Mutating a nanobody against Turicibacter PqqD

The target is coenzyme PQQ synthesis protein D (PqqD) from Turicibacter, or possibly one domain of it. The site combines an exposed beta-strand edge with the neighbouring helices.

Target sequence: MTLSTVVERNHDIDATEIDGEKVMMDLERGQYFMLNGVGSVIWDLTAEPISVQGIVEKLIAEYEVTADECELEVKDFLHELHHANLVMIHA

Starting nanobody: QLQLVESGGGLVQAGGSMRLSCAASGTDTPYEMGWHRQAPGKQRELVAKIEGGRDTYDDSVKGRFTISRDNTKNTVYLQMNSLKVEDTAVYYCAAISGPYSDLTYWGQGTQVTVSS

Here is the predicted structure of the unmutated complex.
């Protein structure tokens, strides 16, 4: 995964918001998830295809974090979401 | 990919005991596992969680409930003693894979009903 990698949320996952937290349901697997904090912001950014760099740029504009720290954390989080089948990574 | 499956719920008399189990299947070992519950018409609330041998309990269950983890089976347990009618709820297993992950995995829940 690089800064130019494009990601998009998995639109087959039903998502809603309850009390300010994202709730997502993978109906095929019977597994559901919740996101909070910055993770919820990143999820919203992946509603359409977006690069890792695009996510980092939006986050450093809003949060007190360096680009290098942000890149590492965004990549780790996107890998977790991909492993959970919540985002797609475009080749 | 992490998947949580709860078991052990059911009907029990007030003052009784019950043990819930939550098996985490897949190749991942969760950083933290725990139990939440949701009674009808109420918000979901934390009951207990375990993180590397540290246990955290809601005040309403301290002294009555015990959380434990069997690392060889990747399973967390909730031993519930001295059950009260107000403990009636759907109990959900929860896990996070990393110490500050914003993503929480949830099971589908198991009903616990405490009758007087």
């Amino acid at each position: 995964m690089t800064l130019s990698t494009v990601v998009e949320r998995n639109h087959d996952i039903d998502a809603t918001e309850i009390d300010g937290e994202k709730v997502m349901m993978d109906l095929e697997r019977g597994q559901y998830f919740m996101l909070n904090g910055v993770g919820s912001v990143i999820w919203d950014l992946t509603a359409e295809p977006i690069s890792v760099q695009g996510i980092v740029e939006k986050l450093i504009a809003e949060y007190e974090v360096t680009a290098d720290e942000c890149e590492l954390e965004v990549k780790d989080f996107l890998h977790e979401l991909h492993h959970a089948n919540l985002v797609m990574i475009h080749a | 990919q992490l998947q949580l499956v709860e078991s052990g719920g059911g009907l029990v008399q007030a003052g009784g005991s019950m043990r819930l189990s939550c098996a985490a299947s897949g190749t991942d070992t969760p950083y933290e596992m725990g139990w939440h519950r949701q009674a009808p018409g109420k918000q979901r609330e934390l009951v207990a969680k375990i993180e590397g041998g540290r246990d955290t309990y809601d005040d309403s269950v301290k002294g009555r409930f015990t959380i434990s983890r069997d690392n060889t089976k990747n399973t967390v347990y909730l031993q519930m003693n001295s059950l009260k009618v107000e403990d009636t709820a759907v109990y959900y297993c929860a896990a996070i894979s990393g110490p500050y992950s914003d993503l929480t995995y949830w099971g589908q829940g198991t009903q616990v009903t405490v009758s007087s």

All structures and outcomes here are computed predictions, with no experimental check. Numbering is sequential along each chain, not by an antibody scheme.

At the start, binder residues Asp102, Thr104 and Trp106 pair backbone to backbone with target Asn36, Met34 and Tyr32, while CDR3 side chains reach the target helix carrying Glu80. Each step mutates the baseline, meaning the best binder so far.

1. Grafting D102Q+T104Y onto the starting design greatly loosens its predicted grip. Binder Asp102 had hydrogen-bonded to the backbone of target Asn36 and Gly39, and Thr104 to that of target Met34. The variant has no reliable placement, and either mutation could be responsible.

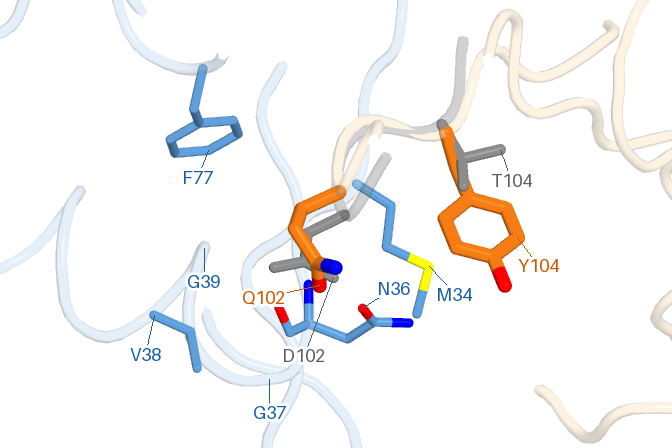
D102Q+T104Y near target Met34, Asn36 and Gly39, with old side chains gray, new ones orange and target residues blue. Dashes in these pictures mark polar contacts in a single prediction; the description keeps to bonds found in a majority of the models.

2. Following L103N+T104N, predicted binding is sharply reduced. Binder Leu103 normally nestles among target Phe33, Leu35, Glu80, Leu81 and Leu86. Polar asparagine probably suits that largely hydrophobic pocket poorly, although no dependable complex emerges and the change at 104 may contribute.

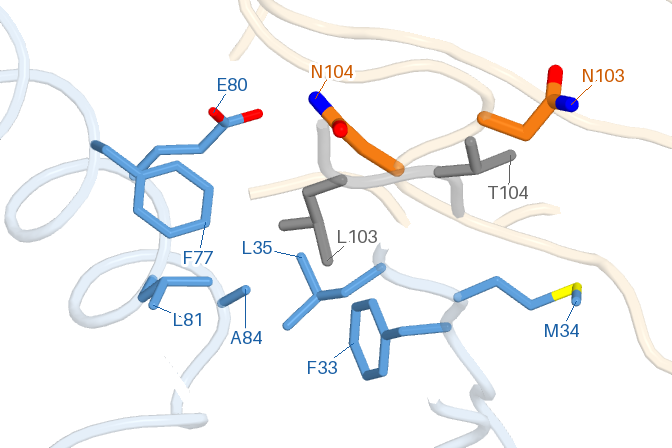
L103N+T104N laid onto the earlier pose, near target Phe33, Met34 and Leu81.

3. The D28I+S97P pair is predicted to underperform the baseline by a wide margin. Binder Asp28 had grazed target His83, and Ser97 had hydrogen-bonded to target Glu80. Proline may distort CDR3, but the variant's position is too uncertain to tell.

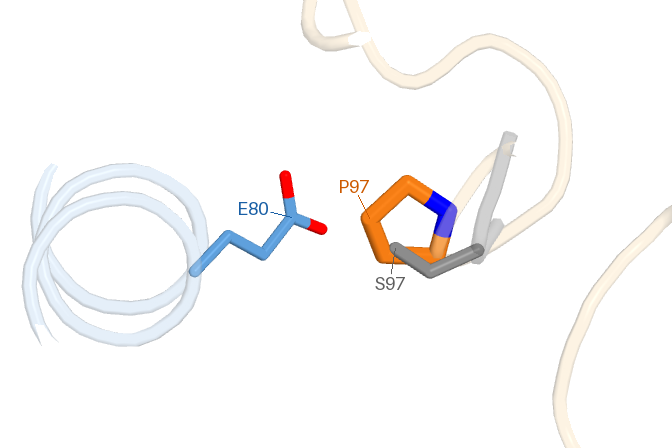
S97P beside target Glu80.

4. It seems from the prediction that D28L+L103F binds far less strongly than the baseline. No convincing bound arrangement remains. Phenylalanine keeps binder position 103 hydrophobic, so the pocket may be selective for shape too, though the effect of replacing binder Asp28 cannot be separated out.

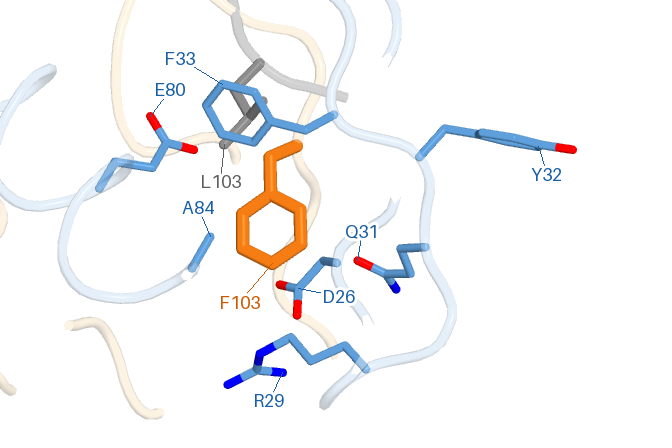
L103F with target Gln31, Tyr32, Phe33 and Glu80.

5. For Y100G+T104S, the computed call is improved binding, and both mutations enter the baseline. Binder position 100 has no lasting target contact before or after, and Ser104 keeps the backbone bond to target Met34. The contacts do not explain the gain, though glycine might let the loop turn more easily.

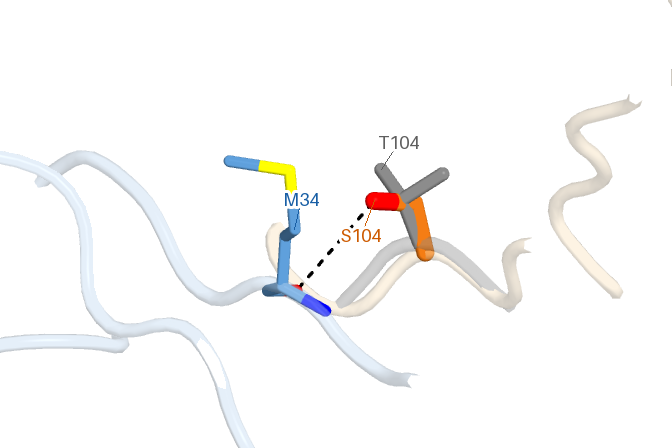
T104S beside target Met34.

6. Once D102Q+S104G is made, the modelled interaction is severely undermined. In the baseline, binder Asp102 rests against target Asn36, Gly39 and Phe77, whereas the variant cannot be placed reliably. The longer glutamine may fit there poorly, and glycine may slacken the segment pairing with target Met34.

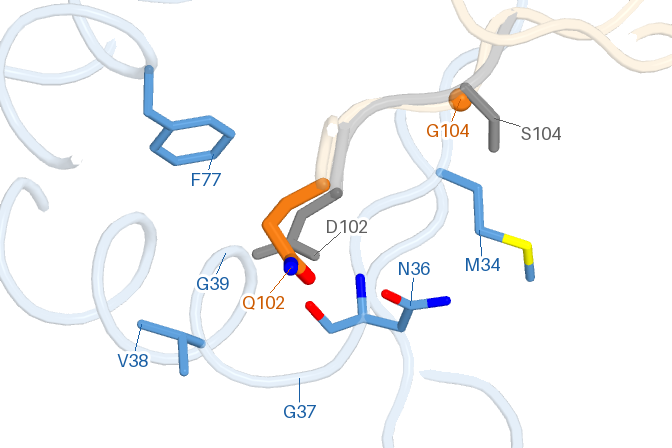
D102Q+S104G near target Met34, Asn36, Gly39 and Phe77.

7. Adding D28Y+D102R to the baseline loosens its predicted grip considerably. Binder Tyr28 lies against target His83, where Asp28 had a hydrogen bond in this baseline. Binder Arg102 still touches target Gly39 and Phe77 but loses the bonds to Asn36 and Gly39. Packing alone apparently does not replace those polar links.

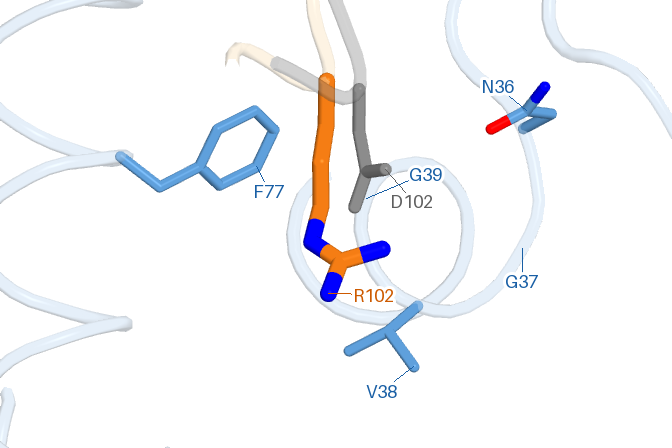
D102R near target Asn36, Gly39 and Phe77.

8. Following D28I+G53D, expected binding drops steeply. Isoleucine cannot supply a side-chain hydrogen bond to target His83, while binder Gly53 in CDR2 had no persistent target contact. With no trustworthy pose, a lost bond and a disturbed CDR2 both remain possible causes.

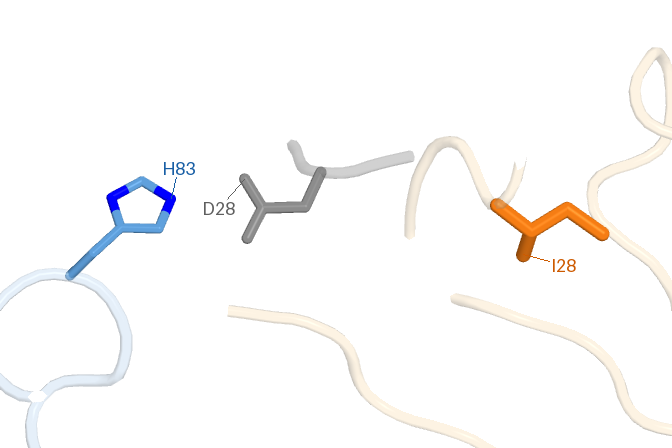
D28I laid onto the earlier pose, beside target His83.

9. The L103F+S104K pair falls far below the baseline in predicted binding. The nanobody finds no well-defined position on the target. As in step 4, a rigid ring may be a poor fit for the pocket that holds binder Leu103, but again a second mutation clouds the comparison.

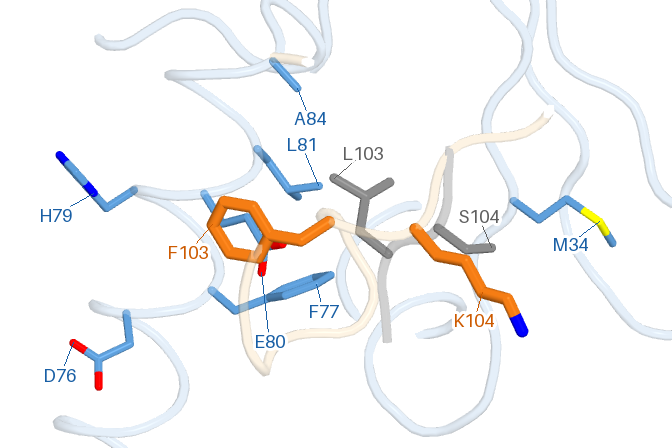
L103F+S104K laid onto the earlier pose, near target Met34, Glu80 and Leu81.

10. The L103E+S104Y variant appears, as modelled, to bind much less strongly than the baseline. Its own contacts are uncertain. Keeping the old pose would put a carboxylate among target Leu35, Leu81 and Leu86 and beside acidic Glu80, which is probably costly whatever the tyrosine does.

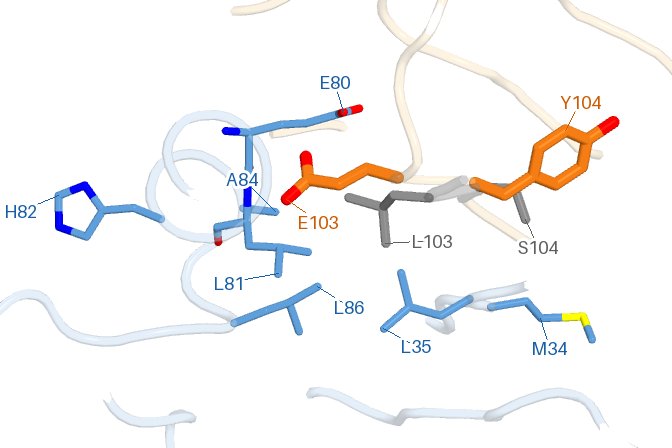
L103E+S104Y laid onto the earlier pose, near target Met34, Leu35, Glu80 and Leu86.

11. For T29S+G98R, the prediction is improved binding, and both mutations are carried forward. Binder Gly98 had no stable target contact, but Arg98 lies against target Glu80 and forms a salt bridge with it. Binder position 29 stays unengaged, so the charge pair is the likelier cause, although it is not tested alone.

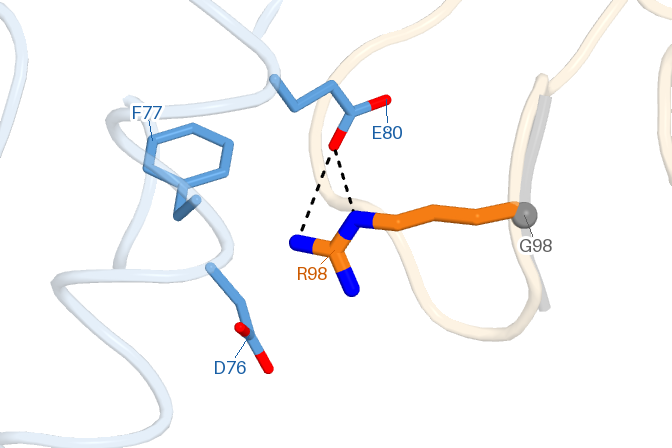
G98R near target Asp76, Phe77 and Glu80.

12. Once L103K is made, the predicted interaction is badly weakened. No credible pose remains, and this time the loss belongs to a single mutation. The pocket around target Phe33, Leu35 and Leu81 probably needs leucine's compact hydrocarbon and cannot compensate for burying a charge.

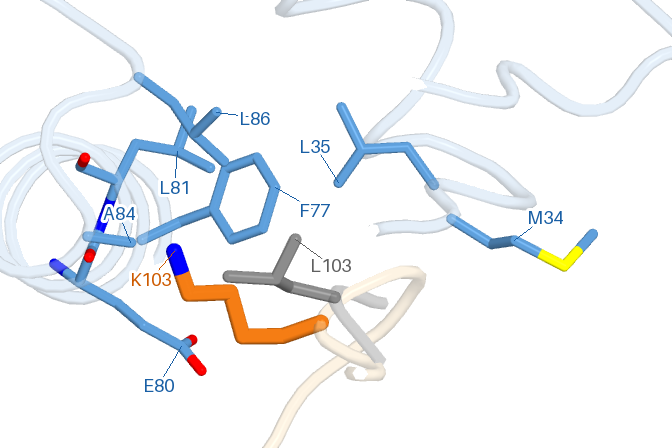
L103K laid onto the earlier pose, among target Leu35, Glu80, Leu81 and Leu86.

13. Putting R98V+Y105N into the baseline greatly loosens its computed grip. Binder Val98 touches target Glu80 without the salt bridge, and Asn105 touches target Phe33 without tyrosine's ring. Both plausibly cost something. Hydrogen bonds from binder Ser97 to target Glu80 and binder Trp106 to target Gln31 also disappear, and new contacts, including binder Arg44 with target Tyr32, do not make up the loss.

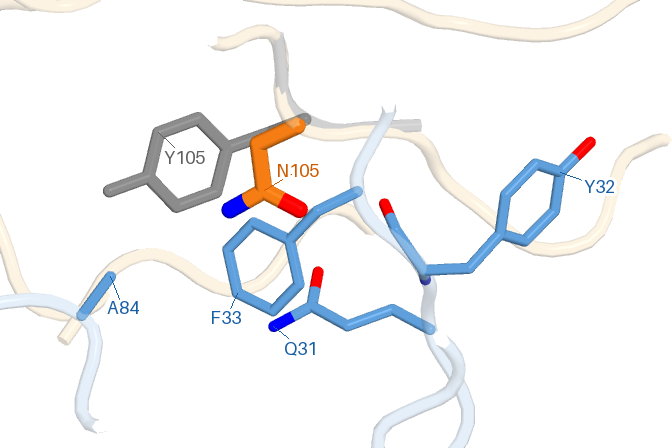
Y105N near target Gln31, Tyr32, Phe33 and Ala84.

14. Following S97H+Y105N, modelled binding is greatly reduced. Binder His97 lets go of target Glu80. Binder Asn105 still meets target Phe33 and adds a bond to the Tyr32 backbone, but binder Leu4 loses its bond to target Gln31, and Asp102 its contact with target Phe77. The missing aromatic ring is a suspect shared with step 13.

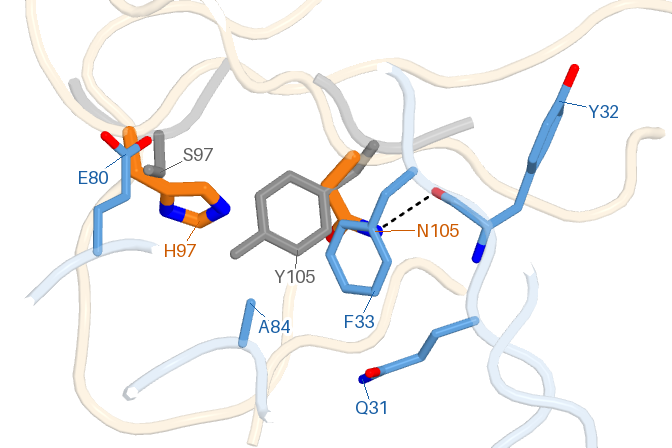
S97H+Y105N near target Tyr32, Phe33 and Glu80.

15. On its own, Y105P is predicted to trail the baseline by a long way. The bound geometry becomes uncertain. Proline removes the ring that lay against target Phe33 and constrains the backbone between binder Ser104 and Trp106, so it may spoil both packing and strand pairing.

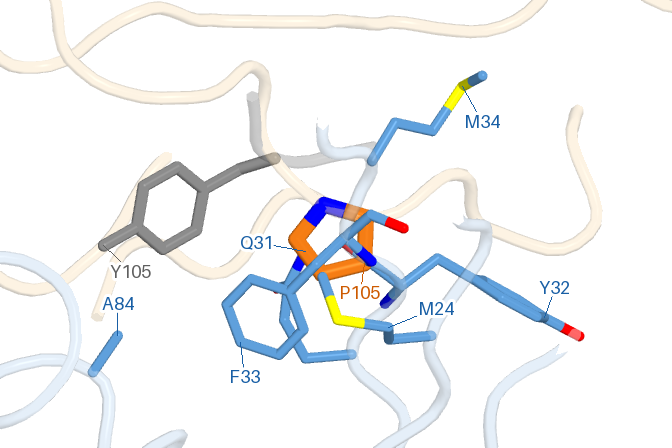
Y105P laid onto the earlier pose, near target Tyr32, Phe33 and Met34.

16. It seems from the model that D102L binds less strongly than the baseline. Binder Leu102 contacts target Val38, Gly39 and Phe77 but loses the bonds to Asn36 and Gly39, while binder Ser104 gains one to the target's Met34 backbone. Aspartate probably suits this spot because its short carboxylate can accept a backbone hydrogen bond at the start of a helix.

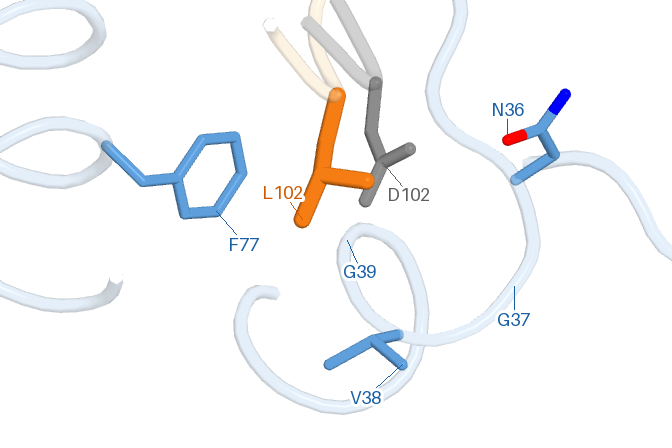
D102L near target Asn36, Val38, Gly39 and Phe77.

17. For S97L, the computed call is stronger binding, and the mutation joins the baseline. Binder Leu97 gives up serine's hydrogen bond to target Glu80 and only brushes Glu80 and His83. Meanwhile, binder Asp28 gains packing and a hydrogen bond with target His83, which the preceding baseline lacks. The benefit may therefore be indirect, through how the loops settle.

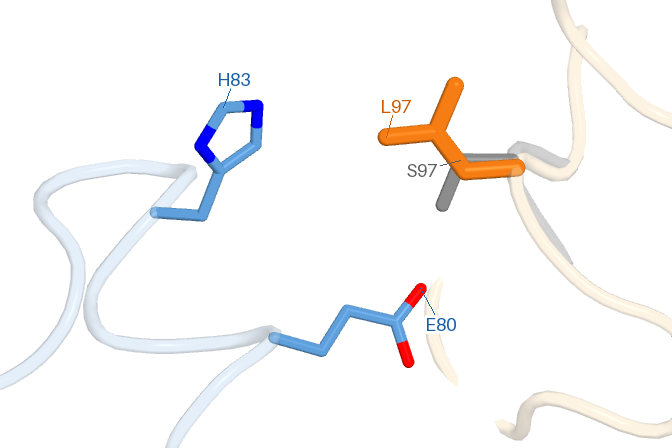
S97L beside target Glu80 and His83.

18. Once L103W+S104L is made, the expected interaction is heavily undermined. The variant has no dependable docking position. Tryptophan is probably too bulky for the pocket that binder Leu103 fills, though leucine at 104 could also disturb pairing with target Met34.

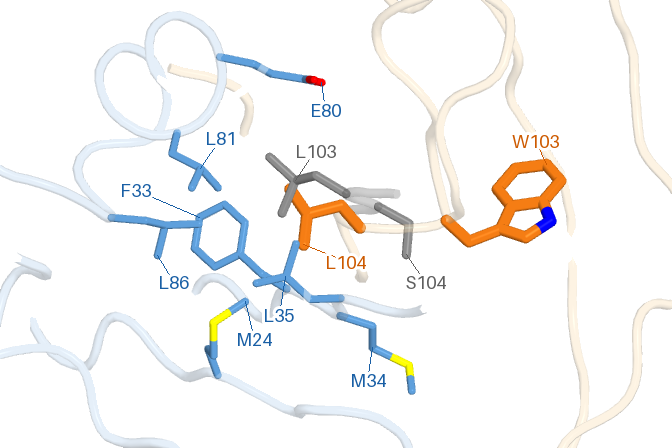
L103W+S104L laid onto the earlier pose, near target Phe33, Met34, Leu35 and Leu81.

19. Grafting R98A+S104F onto the baseline leaves its predicted grip far looser. Binder Ala98 loses the salt bridge and packing with target Glu80, whereas Phe104 retains the backbone bond to target Met34, and binder Gln3 gains contact with target Arg29. That points toward the missing arginine without clearing the phenylalanine.

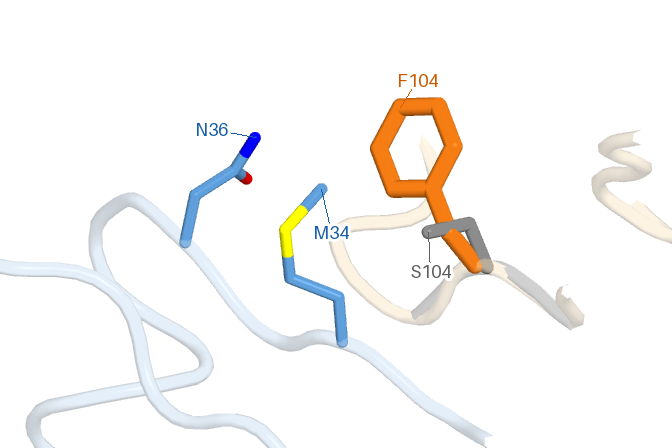
S104F near target Met34 and Asn36.

The best design overall is the step 17 variant, which carries T29S+S97L+G98R+Y100G+T104S. It is predicted to bind far better than the start, and its interface is modelled with confidence.

Final nanobody: QLQLVESGGGLVQAGGSMRLSCAASGTDSPYEMGWHRQAPGKQRELVAKIEGGRDTYDDSVKGRFTISRDNTKNTVYLQMNSLKVEDTAVYYCAAILRPGSDLSYWGQGTQVTVSS

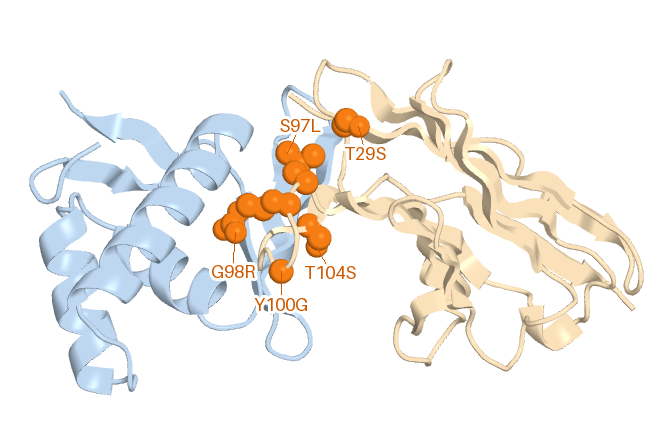
The whole final complex, with the target pale blue, the binder pale orange and side chains that differ from the start as orange spheres.

For this target, the predictions favor a binder that pairs its backbone with target Tyr32, Met34 and Asn36 and fills the adjacent hydrophobic pocket with Leu103. Around that anchor, they favor a short hydrogen-bond acceptor, Asp102, near target Gly39, and aromatic Tyr105 and Trp106 over the target strand. Binder position 104 works through its backbone. Serine is in the best design, although no mutation there is tested alone.

Along the helix, the favored binder offers positively charged Arg98 and polar Ser101 to target Glu80, and Asp28 to target His83, with leucine preferred over serine at binder position 97. The clearest things to avoid are lysine at 103, proline at 105 and leucine at 102. Paired mutations also argue, less directly, against polar, acidic or aromatic residues at 103, longer polar side chains at 102, asparagine at 105, and removing Asp28 or Arg98.